Reading the interface between a nanobody and bacterial initiation factor IF-1

The surface of bacterial translation initiation factor IF-1 covered by this nanobody spans several strands, a short helix and nearby loops, including the amino-terminal tail. It mixes basic side chains with exposed tyrosines. All structures and binding effects described here come from calculation, not experiment.

The target sequence is: MKNNVTTIEGEVIENLPNTLFKIHLDESEKIIIGYLSGKMRKHYIKILPGDRVKVEMTPYDLDRGRIVYRKSS

The starting nanobody is: QVQLVETGGGSVQAGDSLTLSCAASERLDDFELLGWYRQVPGKEREPVAALTVVIDVGNYADSVEGRFTISRDNAKNTMYLRMSSLKPEDTAVYYCAAVEDGIYVDEFKYWGQGTQVTVSS

In silico complex, binder last:
Amino acid sequence: MKNNVTTIEGEVIENLPNTLFKIHLDESEKIIIGYLSGKMRKHYIKILPGDRVKVEMTPYDLDRGRIVYRKSS
Amino acid sequence: QVQLVETGGGSVQAGDSLTLSCAASERLDDFELLGWYRQVPGKEREPVAALTVVIDVGNYADSVEGRFTISRDNAKNTMYLRMSSLKPEDTAVYYCAAVEDGIYVDEFKYWGQGTQVTVSS
Repeated sequence: MKNNVTTIEGEVIENLPNTLFKIHLDESEKIIIGYLSGKMRKHYIKILPGDRVKVEMTPYDLDRGRIVYRKSS
Repeated sequence: QVQLVETGGGSVQAGDSLTLSCAASERLDDFELLGWYRQVPGKEREPVAALTVVIDVGNYADSVEGRFTISRDNAKNTMYLRMSSLKPEDTAVYYCAAVEDGIYVDEFKYWGQGTQVTVSS
């Protein structure tokens, strides 16, 4: 289950129900569905459209990613 | 303190089905990853199944893919392992596990005491 993990930056473009997010990945035409890491949920991190985020992706799920960092700006 | 309690183990014949339950002392939505490990005496624990809670996605060891299903019932604070087409090789002590922050099975923090499953040919 533990495999190659890539961290990719992106921009949140839309908030979705159930604390999910549409994210446009940098240097890509790809839009994925992001979810907060357990740590970020526990700390009540708010995500807004326009926020810059770091997303963990695996080669086995190219459509969903785990948000691990929000850059304030 | 988080507590996990397995039930549902027992002795069955090859080809039978059996469902294990794991009751948690906390809401299941408080965890990021839920899962099951098993251990044959004299061998290392091995991962069987894991569920990434927020997106409700299960992942399985190759040896059980297509036969086992991890699921949960939030109202009962209980996760399940439905095991079908059981083989003698599935004989082991089964442990449920959970973690608040992580998506890899080597990050599990909380463990149950285990329940024995025995499959006779």

Residues are numbered sequentially along each chain, not by an antibody scheme, and CDR1, CDR2 and CDR3 are the binder's variable loops. Each trial makes one substitution in the running best, initially the starting design, and is judged against it.

The first trial changes glutamate 32 to asparagine in CDR1. Glu32 lies against the target's Ser37 and Gly38, hydrogen-bonds to the Gly38 backbone and forms a salt bridge with Arg66. The substitution is predicted to impair binding severely, and no reliable pose emerges. Asparagine is shorter and neutral, so it probably cannot bridge the helix backbone and the arginine.

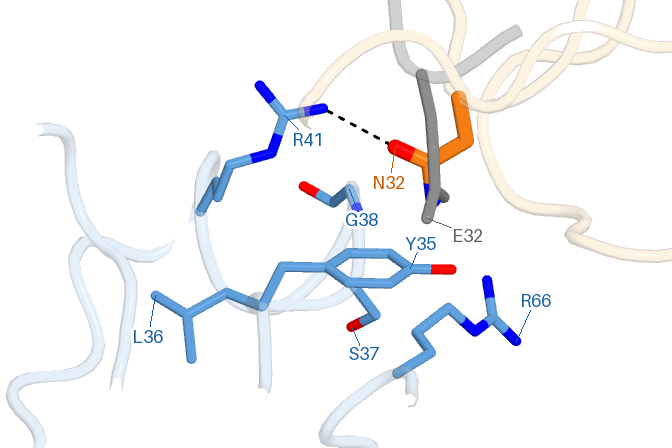
Glutamate 32 to asparagine near target Gly38 and Arg66, with the old side chain gray, the new one orange and target residues blue. Throughout, dashed lines are the polar contacts of just the one model drawn; only those that persist from model to model count as bonds in the text.

Next comes valine 54 to proline in CDR2, where the valine touches the target's Tyr35 and Arg41. Predicted binding is essentially unchanged, and the valine stays. Proline keeps only the Tyr35 contact, which may be the one that matters. Elsewhere, the binder's backbone hydrogen bond to Arg41 passes from Asp29 to Phe31.

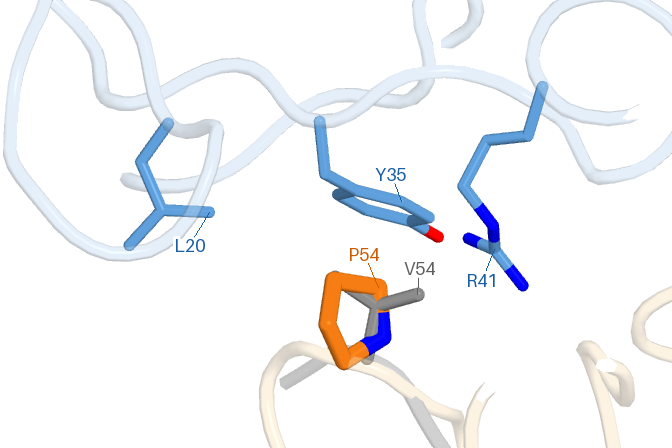
Valine 54 to proline, with target Leu20, Tyr35 and Arg41.

In CDR3, the third trial changes tyrosine 104 to arginine. The tyrosine rests on Lys2 and Val5 of the target's tail. This variant is expected to be a much stronger binder and becomes the running best. Arginine retains only Val5, and Asp29 loses its bond to Arg41, but the binder's Pro47, Asn59 and Ile103 gain contacts with Met1, Tyr60 and Val5, respectively. Exchanging the ring for a flexible chain may let the surfaces settle together.

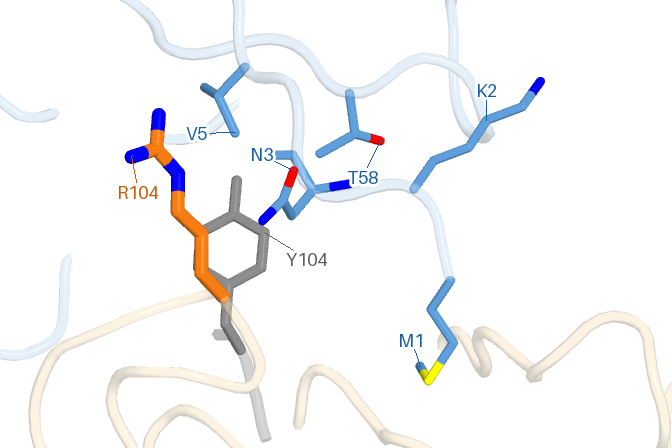
Tyrosine 104 to arginine, with target Lys2, Asn3 and Val5.

Isoleucine 55 to valine shortens a CDR2 side chain that meets the target's Tyr35 and Arg64. The change is predicted to improve binding and is carried forward. Valine keeps both contacts, and the binder's Val57 now reaches Asp61, suggesting that one carbon fewer lets the loop sit closer.

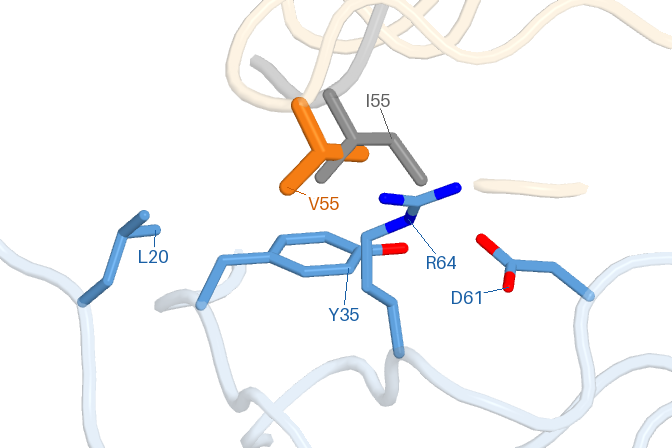
Isoleucine 55 to valine, with target Tyr35, Asp61 and Arg64.

The fifth trial takes alanine 50 to phenylalanine, at a CDR2 position that only grazes the target's Met1. The result is a much poorer predicted binder. The ring does pack against Met1, but the binder's Val57 loses Tyr60 and Asp61, and its Asn59 loses Met1. The added bulk seems to prop the surfaces apart.

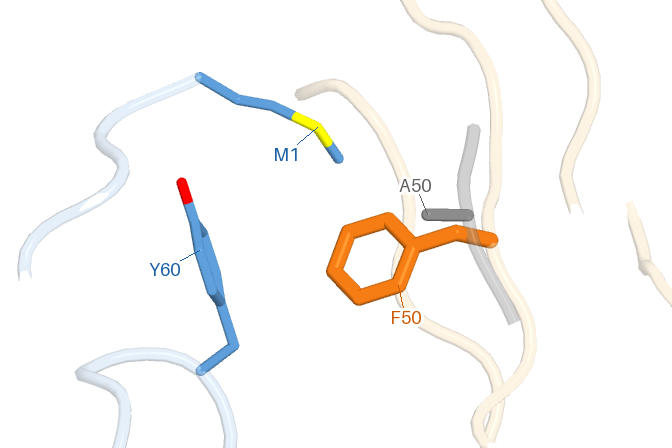
Alanine 50 to phenylalanine, with target Met1 and Tyr60.

Aspartate 101 to threonine alters CDR3. Asp101 nestles against the target's Gly38 and Lys39, hydrogen-bonds to both backbones and pairs with Arg66. A far weaker binder is expected, and its placement is uncertain. Backbone amides at the start of a helix commonly welcome a carboxylate, and threonine's neutral hydroxyl is probably a poor replacement.

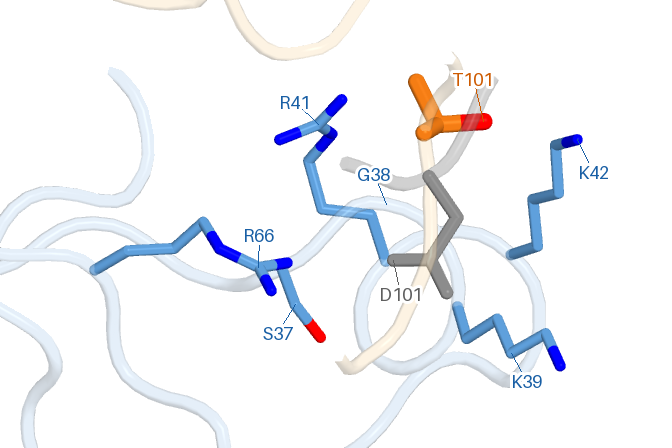
Aspartate 101 to threonine, with target Gly38, Lys39 and Arg66.

The same contacts with Gly38, Lys39 and Arg66 are tested by aspartate 101 to glutamine. This is predicted to impair binding greatly, with no dependable pose. Glutamine can make hydrogen bonds, but it is longer and uncharged, so polarity alone appears insufficient.

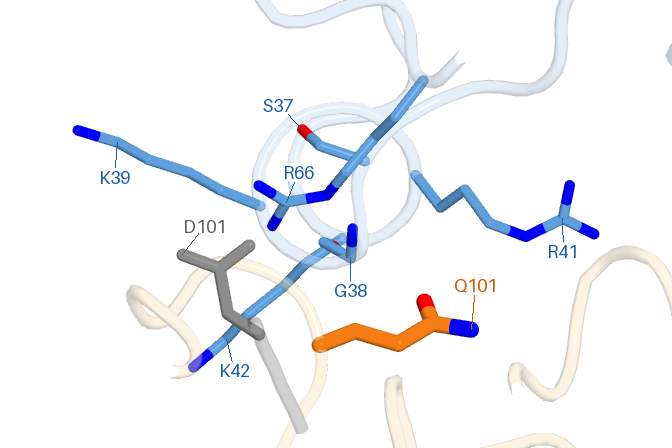
Aspartate 101 to glutamine, overlaid on the earlier design's pose beside target Gly38, Lys39 and Arg66.

The eighth trial changes threonine 52 to isoleucine in CDR2, where the threonine lies on the target's Tyr35. The variant is a better predicted binder and becomes the running best. Isoleucine touches both Tyr35 and Tyr60. A larger, wholly nonpolar side chain plausibly suits these two aromatic rings better than one bearing a hydroxyl.

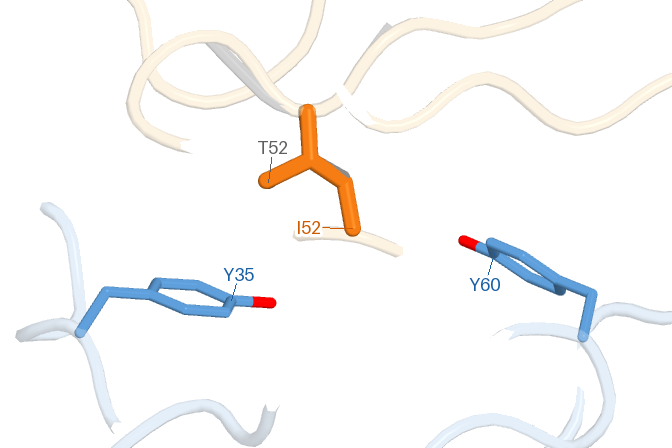
Threonine 52 to isoleucine, with target Tyr35 and Tyr60.

Glycine 102 to leucine adds a side chain where CDR3 just brushes the target's Arg66. The substitution is predicted to impair binding sharply, and the complex has no convincing arrangement. Leucine may crowd Arg66, or the loop may need a backbone shape that glycine adopts more easily.

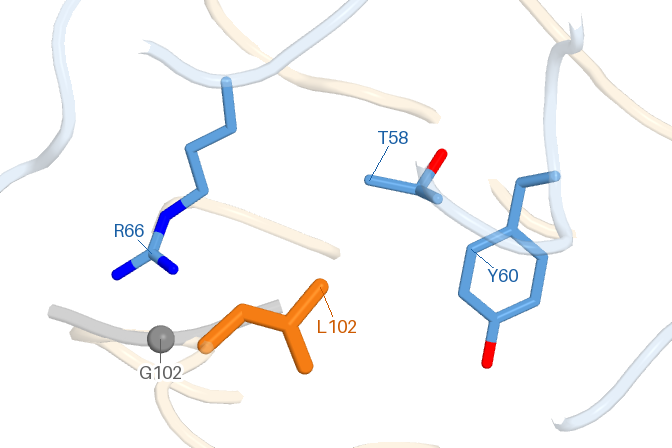
Glycine 102 to leucine, with target Thr58, Tyr60 and Arg66.

The tenth trial, glutamate 107 to aspartate, concerns a CDR3 residue with no consistent target contact. Predicted binding stays about level, and the glutamate remains. Aspartate also finds no steady partner and keeps the same charge, so the interface probably changes little.

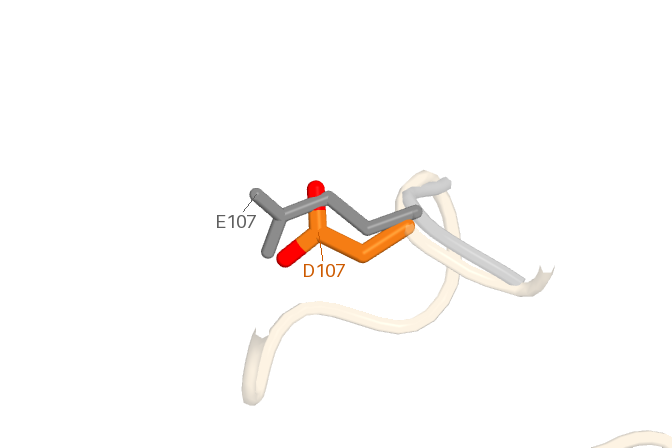
Glutamate 107 to aspartate, with no target residue close enough to draw.

Aspartate 101 to tyrosine replaces the carboxylate that links the target's helix to Arg66. The outcome is a far poorer predicted binder, without a trustworthy pose. Tyrosine cannot form the salt bridge, and its ring may be too large for this site.

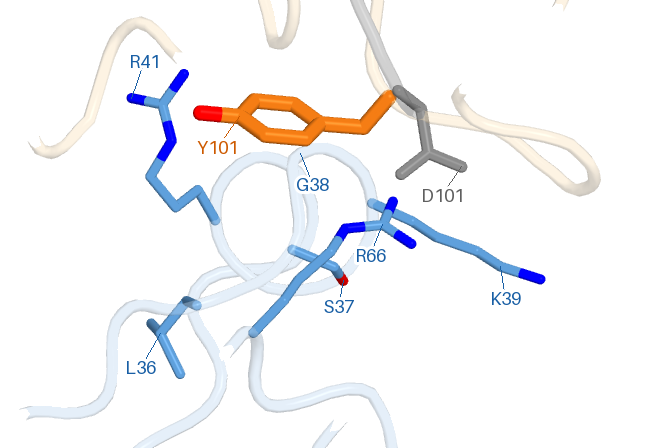
Aspartate 101 to tyrosine, overlaid on the earlier design's pose beside target Gly38, Lys39 and Arg66.

Further along CDR3, isoleucine 103 to glutamine changes a residue packed against the target's Val5 and Arg66. This design is expected to be a much weaker binder, and its position on the target is unresolved. A polar amide is probably ill suited to covering a valine and an arginine's hydrocarbon stem.

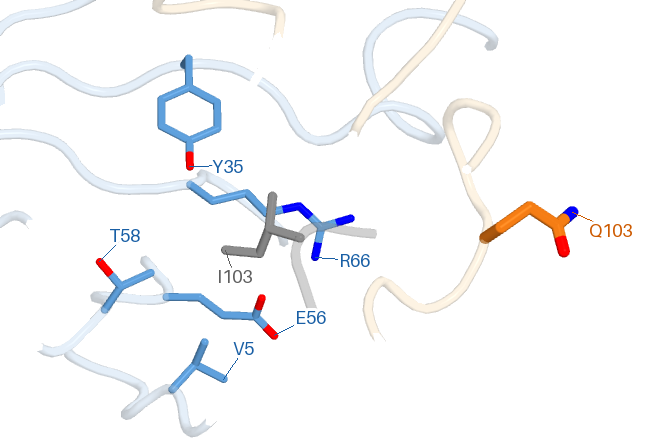
Isoleucine 103 to glutamine, overlaid on the earlier design's pose beside target Val5 and Arg66.

With aspartate 101 to leucine, the partner of Gly38, Lys39 and Arg66 becomes nonpolar. The change is predicted to impair binding heavily, again leaving no reliable pose. Leucine branches like aspartate but offers neither charge nor side-chain hydrogen bonds. All four replacements remove the negative charge, making its loss the simplest shared explanation.

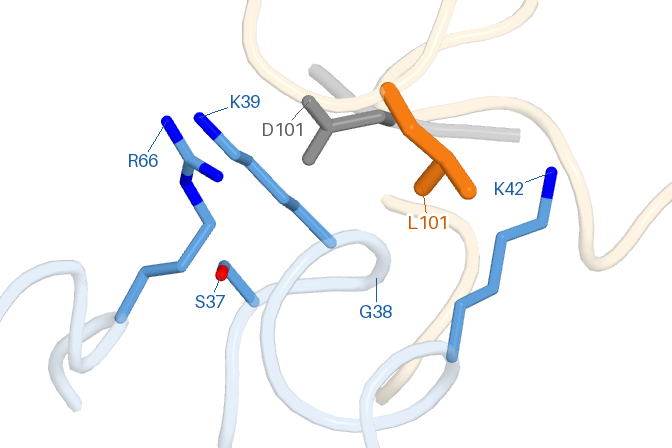
Aspartate 101 to leucine, with target Gly38, Lys39 and Arg66.

The fourteenth trial changes arginine 104 to tyrosine, the starting residue. In the current running best, the arginine lies against the target's Asn3. The reversion is expected to be a far weaker binder. Tyrosine returns to Lys2 and Val5, while the binder's Val57 loses Asp61 and Arg64 and its Asn59 loses Met1. Position 104 thus appears to influence how CDR2 sits.

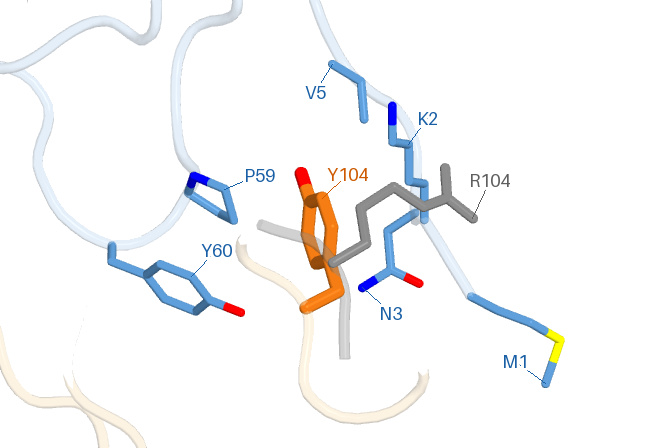
Arginine 104 to tyrosine, with target Lys2, Asn3 and Val5.

Valine 54 to phenylalanine enlarges a residue that now touches only the target's Tyr35. Predicted binding is much the same, so the valine is retained. The ring reaches Gly38 and Arg41 as well as Tyr35. There seems to be room here, but the extra contacts bring no clear benefit.

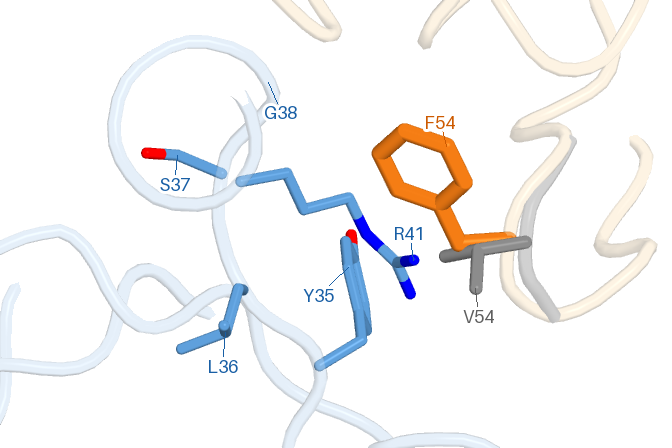
Valine 54 to phenylalanine, with target Tyr35, Gly38 and Arg41.

Arginine 104 to isoleucine replaces the side chain resting on the target's Asn3. It yields a much poorer predicted binder. Isoleucine also touches Asn3, so the contacts do not explain the loss. Arginine's length, flexibility or charge could each distinguish it from isoleucine and tyrosine.

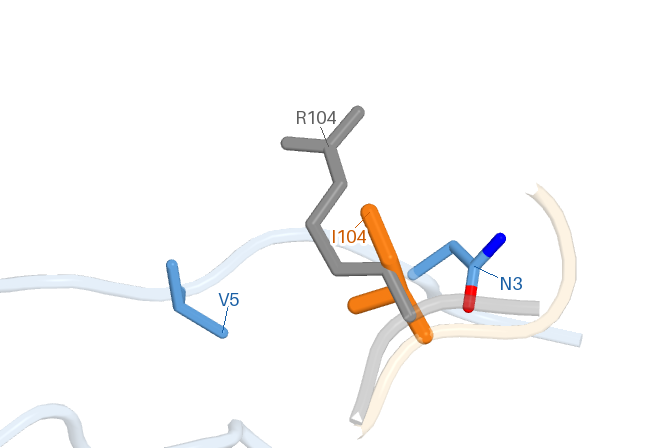
Arginine 104 to isoleucine, with target Asn3 and Val5.

Valine 54 to glycine removes the side chain lying on the target's Tyr35. This is predicted to impair binding. Glycine loses Tyr35 and only skims Leu20. Since valine, proline and phenylalanine all reach Tyr35 and fare alike, covering that ring seems more important than exact shape.

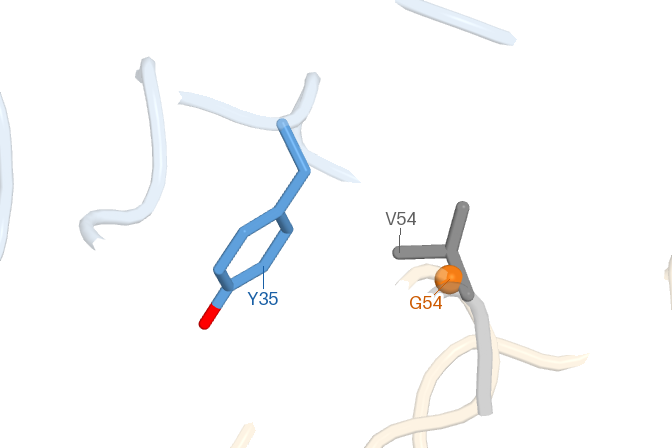
Valine 54 to glycine, with target Tyr35.

Isoleucine 103 to valine trims one carbon from the side chain that meets the target's Val5 and Arg66. A much weaker binder is expected. Valine keeps Arg66 but loses Val5, suggesting that this position needs reach as well as nonpolar character.

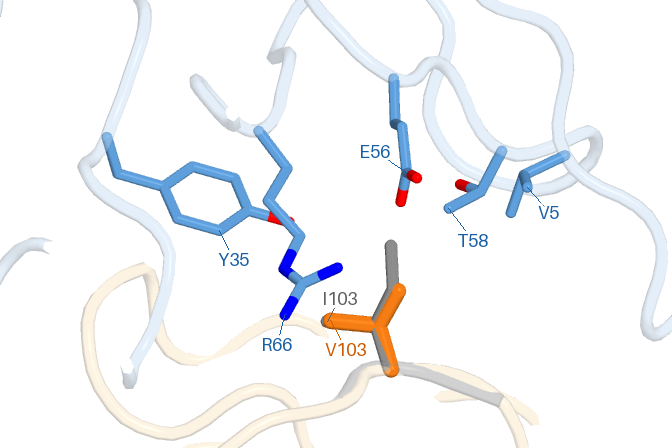
Isoleucine 103 to valine, with target Val5 and Arg66.

The best design overall carries three substitutions: tyrosine 104 to arginine, isoleucine 55 to valine and threonine 52 to isoleucine. It is a far better predicted binder than the start, with a confidently modelled interface.

Its sequence is: QVQLVETGGGSVQAGDSLTLSCAASERLDDFELLGWYRQVPGKEREPVAALIVVVDVGNYADSVEGRFTISRDNAKNTMYLRMSSLKPEDTAVYYCAAVEDGIRVDEFKYWGQGTQVTVSS

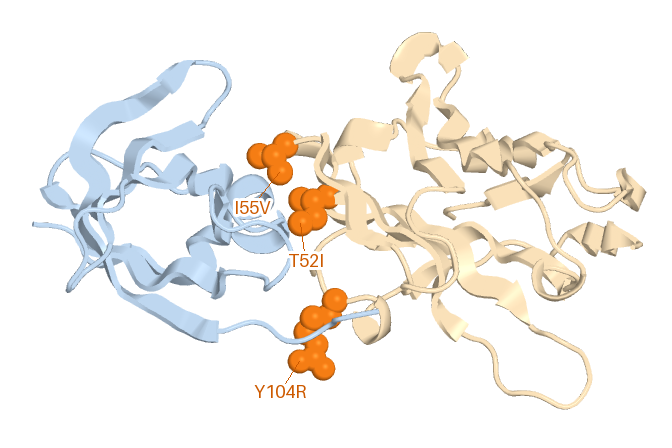
The whole final complex, with the target pale blue, the binder pale orange and side chains that differ from the start as orange spheres.

Against this target, the predictions favor two acidic anchors, the binder's Glu32 and Asp101, each joining the backbone of the target's helix to Arg66. They favor nonpolar cover for the target's Tyr35: isoleucine at binder position 52, which also reaches Tyr60, a compact valine at 55, and valine, proline or phenylalanine at 54. Toward the target's tail, they favor isoleucine at 103, spanning Val5 and Arg66, and arginine at 104.

The changes they disfavor are neutralizing either anchor, adding bulk at Ala50 or Gly102, removing the side chain at 54, making 103 shorter or polar, and placing tyrosine or isoleucine at 104. A new contact is best judged by what happens to the rest of the modelled interface.